Designing a minibinder for the OCT domain of Obg

Let's begin with an arginine. It stands on a helix of our target, beside a valine and a methionine that offer a small greasy patch, with more positive charges around them. That target is the OCT domain of the GTPase Obg from Bifidobacterium longum. Every structure and outcome here is a computed prediction, not a laboratory measurement.

The target reads: DEGGSALEFTVERRELGNGEVFFEVRGVKPERWVMQTNFDNDEAVGYLADRLAKLGVEDELRRKGAHPGDEVRIGRGARMVEFDWDP

Our 76-residue starting binder reads: SPMTPEEVMERMLDLWKELFSALNQALANGVISQAERAAIIKKFDEEGDKMTPAEFEKALIKQLKALGGKYILKNQ

Here is the predicted structure of the unmutated complex.
Amino acid sequence: DEGGSALEFTVERRELGNGEVFFEVRGVKPERWVMQTNFDNDEAVGYLADRLAKLGVEDELRRKGAHPGDEVRIGRGARMVEFDWDP
Amino acid sequence: SPMTPEEVMERMLDLWKELFSALNQALANGVISQAERAAIIKKFDEEGDKMTPAEFEKALIKQLKALGGKYILKNQ
């Protein structure tokens, strides 16, 4: 019965050809929230982190095997933002 | 042919990008305030989750026309 949360976003573990791993987050909500965030502003970054946590992204990262320090990518292509996960 | 879920998501994100770009430009040009920008974003946040891309695009075009009208008045 947890399938309803996946409709707002997905998290998938991805492995690069060189063996490096990252966690890909997709969804209109997380991706648009990244677009509106000024990453030079620590308060804005904190707000983004809170919204992602409330949406359930942090819980899903843990479920998919992510640990603190693992690379997380939100979005794809030119809009993609990446960071080391620091819960 | 109908759009796949991924195509729908990408279209919606493009429309959001257009909205943010237009609002940021209007803010920078003094056409709207920070409060007005926040209110417009809140409106789209609350209403947009219920919209198809076509409906969102219509709302976006209406919003862009409203911003263009304010820009013209401010700069004349």

The arginine is target R32. From the binder's first helix, M9, L13, W16 and F20 cover a surface that includes target V28, R32 and M35, while E6, E10 and D14 pair with arginines R76, R26 and R79. From its second helix, D45 and D49 both form salt bridges with R32.

Step 1. Now, when it comes to E10->W, L13->Y and D49->W, predicted binding gets much worse. Binder E10 and D49 had paired with target R26, R79, K29 and R32, and L13 had nestled against V28 and M35. No reliable pose emerges, so lost charge pairing and excess bulk are only suspects. We keep the starting design.

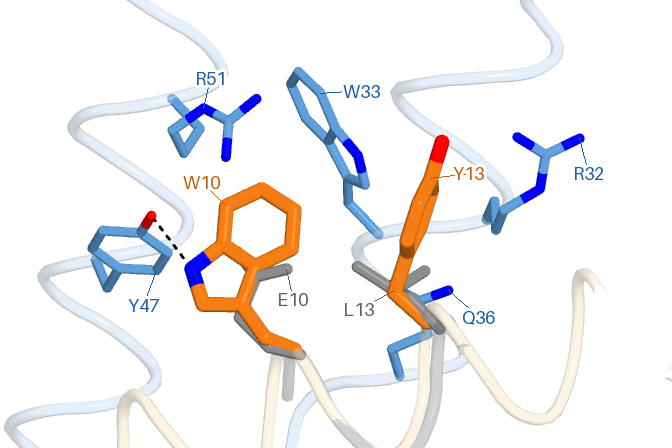
L13->Y and E10->W with the old binder overlaid on the new pose, old side chains gray, new ones orange, and target R32, W33, Q36, Y47 and R51 blue. Dashes in these pictures mark polar contacts in a single prediction; only those that persist from model to model count as bonds in the text.

Step 2. M12->K is predicted to be unfavorable for binding. The first-helix methionine grazes target V28, whereas lysine finds no lasting partner. Some packing appears elsewhere, but salt bridges to target R76 and R79 disappear. Perhaps this positive surface resists another positive charge. M12 stays.

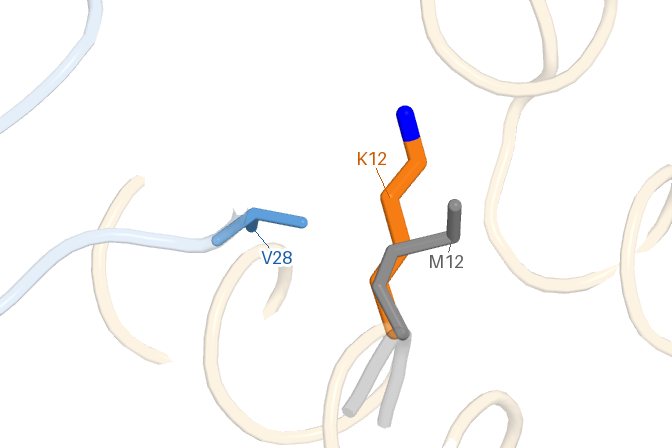
M12->K beside target V28.

Step 3. The M9->Q, K17->E and E46->K variant is a keeper, expected to bind better. Binder Q9 still rests on target V28, and position 46 has no stable contact either way. At 17, a lysine skimming target M35 becomes a glutamate that lies against it and pairs with R79. That charge reversal is a plausible cause, though it isn't tested alone, and binder E6 loses its bridge to R76. All three mutations enter the running best.

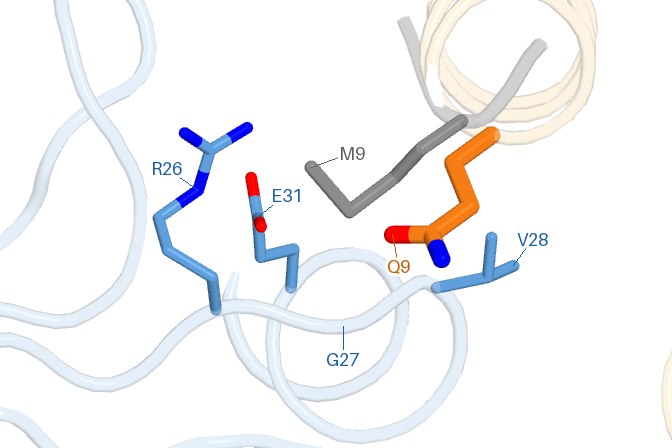
M9->Q with target R26, G27, V28 and E31.

Step 4. Here's my read on W16->Y, S21->Q and Y71->F: probably a gain in predicted affinity. Binder W16 leans on target R32; tyrosine keeps that contact, reaches V28 and adds a hydrogen bond to R32. Positions 21 and 71 have no settled target contact, so I suspect the smaller ring fits better, but can't separate the three. All carry forward.

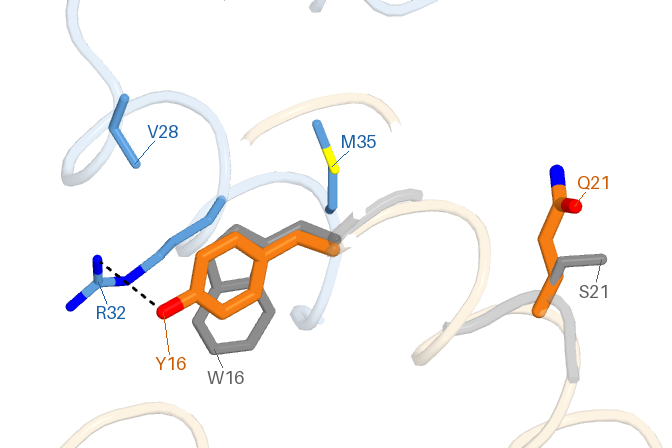
W16->Y and S21->Q with target V28, R32 and M35.

Step 5. What L13->Y, I41->H and D45->M produce is far weaker modelled binding. In the running best, L13 meets target V28, E31 and M35, I41 touches Q36, and D45 bridges R32 and R51. The variant can't be placed with confidence. Crowding at 13 or losing the acid at 45 could be responsible.

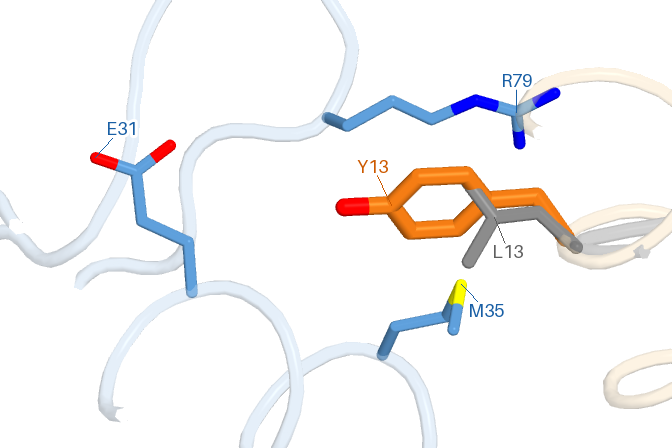
L13->Y with target E31, M35 and R79, the old binder overlaid on the new pose.

Step 6. Now, when it comes to Q9->I, L13->N and F20->H, computed binding gets far worse. Binder Q9 and L13 had covered target V28, and F20 had rested on R32, M35 and Q36. There's no trustworthy pose to inspect, but making both 13 and 20 more polar may undo the greasy center of the interface.

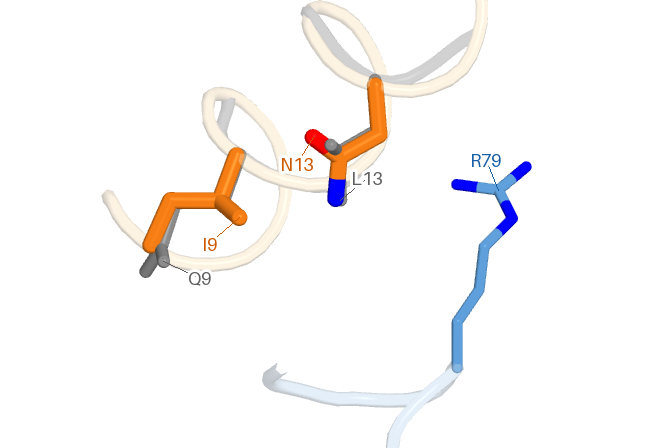
L13->N and Q9->I with target R79, the old binder overlaid on the new pose.

Step 7. G69->K is favorable for predicted binding. This position lies in the binder's third helix, and neither residue holds a contact with the target, so the contacts don't explain the gain. Lysine generally suits a helix better than glycine does, which might steady the fold. K69 joins the running best.

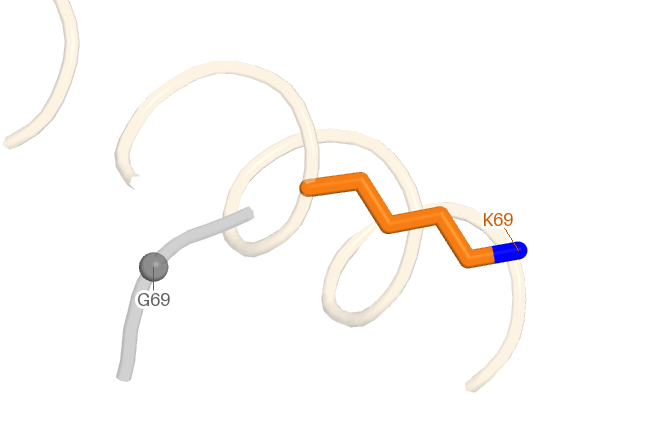
G69->K, the old binder overlaid on the new pose, with no target residue near enough to draw.

Step 8. The Q9->M, M12->W and F20->T variant is one to drop, predicted to bind worse. Binder positions 9 and 12 still meet target V28, but threonine only brushes M35 and Q36, and binder L13 loses its hold on V28 and M35. My inference is that threonine is too small to replace the ring, though the bulkier W12 may contribute.

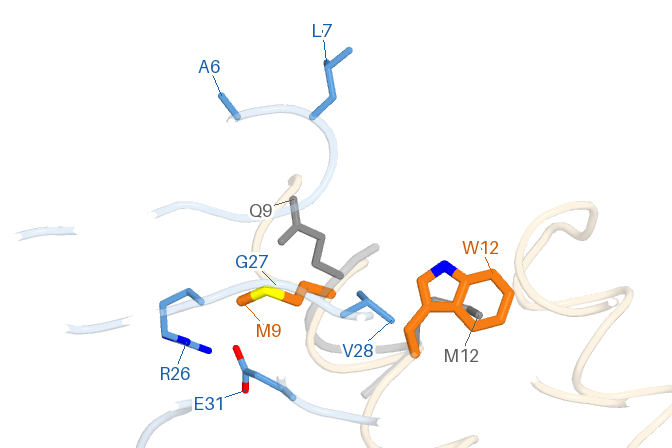
Q9->M and M12->W with target A6, L7, R26, G27, V28 and E31.

Step 9. Here's my read on Q9->A, Q21->S and F71->Y: probably no real difference in computed affinity. Alanine nearly lets go of target V28, at little apparent cost. The other two mutations, still without target partners, undo part of step 4, which points toward Y16 as the source of that gain. The running best stands.

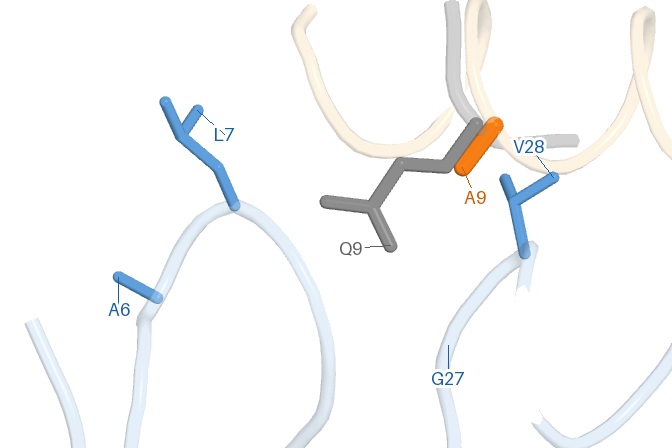
Q9->A with target A6, L7, G27 and V28.

Step 10. What Q9->H, D14->S and E17->A produce is weaker predicted binding. Histidine adds contacts, including a hydrogen bond to target E31. However, binder positions 14 and 17 both give up salt bridges to target R79, and E10 loses R76. The lost charge pairing likely outweighs what histidine brings.

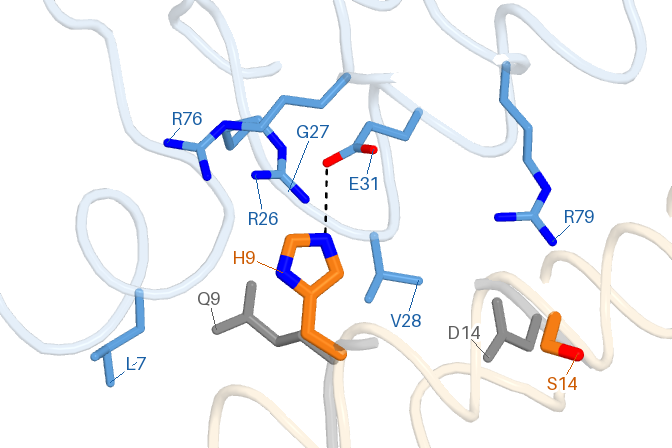
Q9->H and D14->S with target L7, R26, G27, V28, E31, R76 and R79.

Step 11. Now, when it comes to Q9->E, modelled binding stays about where it was. Glutamate sits on target V28 as glutamine does, and binder E6 regains its bridge to R76 without evident benefit. Position 9 seems to accept either amide or acid, and we keep Q9.

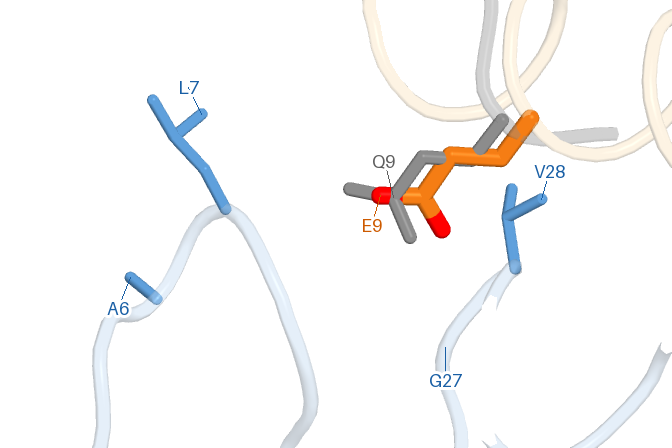
Q9->E with target A6, L7, G27 and V28.

Step 12. Together, L13->E, I41->H and D49->Q are strongly unfavorable for predicted binding. They put a charge where leucine covered target V28 and M35, replace the isoleucine against Q36, and remove the acid serving K29 and R32. Burying a charge could be costly, but with no dependable pose that remains a guess.

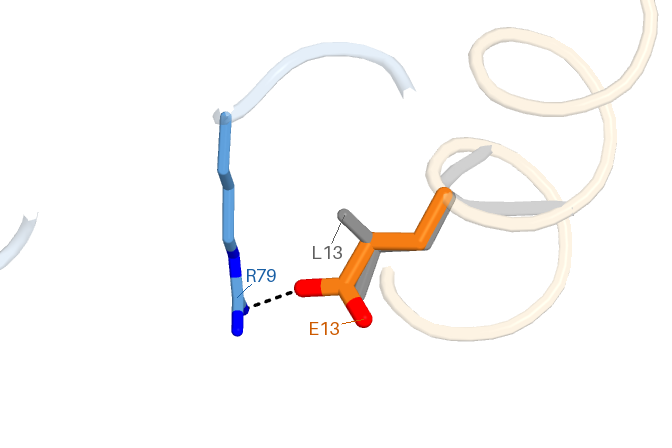
L13->E with target R79, the old binder overlaid on the new pose.

Step 13. The E17->Q variant brings no real gain or loss in expected binding. Its salt bridge with target R79 becomes a hydrogen bond. A neutral polar partner seems sufficient, so step 3 may have owed more to removing lysine than to adding an acid. E17 stays.

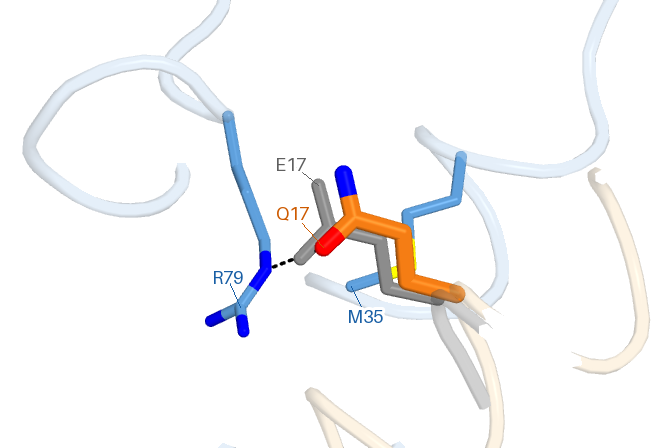
E17->Q with target M35 and R79.

Step 14. Here's my read on Q9->Y, M12->S and E17->W: probably a large loss in predicted affinity. Tyrosine hydrogen-bonds to target R26, G27 and E31, serine still touches V28, and tryptophan lies on M35. Yet the bridge from 17 to target R79 vanishes, binder E10 loses R26 and R76, and Y16 leaves V28. The new contacts apparently can't repay those losses.

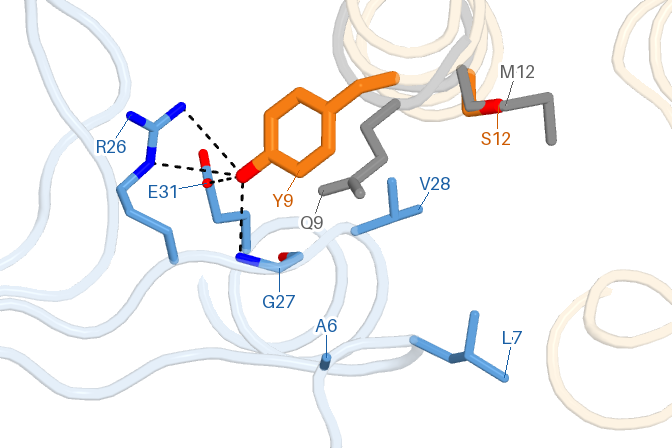
Q9->Y and M12->S with target A6, L7, R26, G27, V28 and E31.

The overall best is the design from step 7, carrying M9->Q, W16->Y, K17->E, S21->Q, E46->K, G69->K and Y71->F. It is predicted to bind far better than the start, with moderate confidence in its interface.

It reads: SPMTPEEVQERMLDLYEELFQALNQALANGVISQAERAAIIKKFDKEGDKMTPAEFEKALIKQLKALGKKFILKNQ

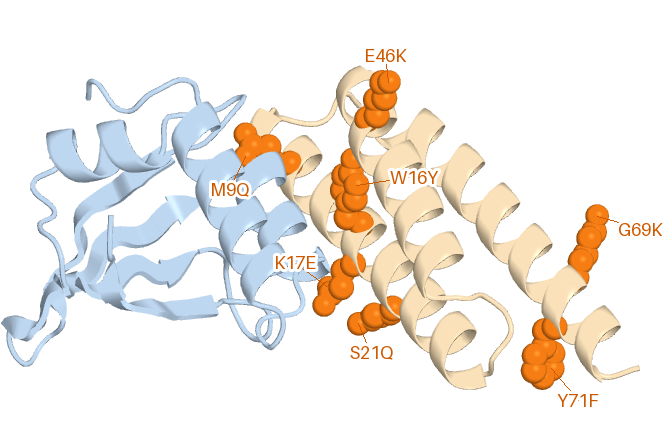
The final complex, target pale blue and binder pale orange, with side chains that differ from the start as orange spheres.

So what does this target want? The predictions favor a first helix that lays M12, L13, Y16 and F20 over target V28, R32 and M35: a compact hydrophobic residue at 13, and aromatic rings at 16 and 20. Around that center they favor acids, with binder E10 and D14 facing the arginines at target 26, 76 and 79, and D45 and D49 facing K29, R32 and R51. Binder position 17 can be glutamate or glutamine, 9 is fairly tolerant, and 69 does better as lysine than glycine.

They argue against lysine at 12, against trading salt bridges for extra packing, and against bulky or polar replacements for L13. Hold those last two a little loosely, because their evidence comes from mutations made in combination.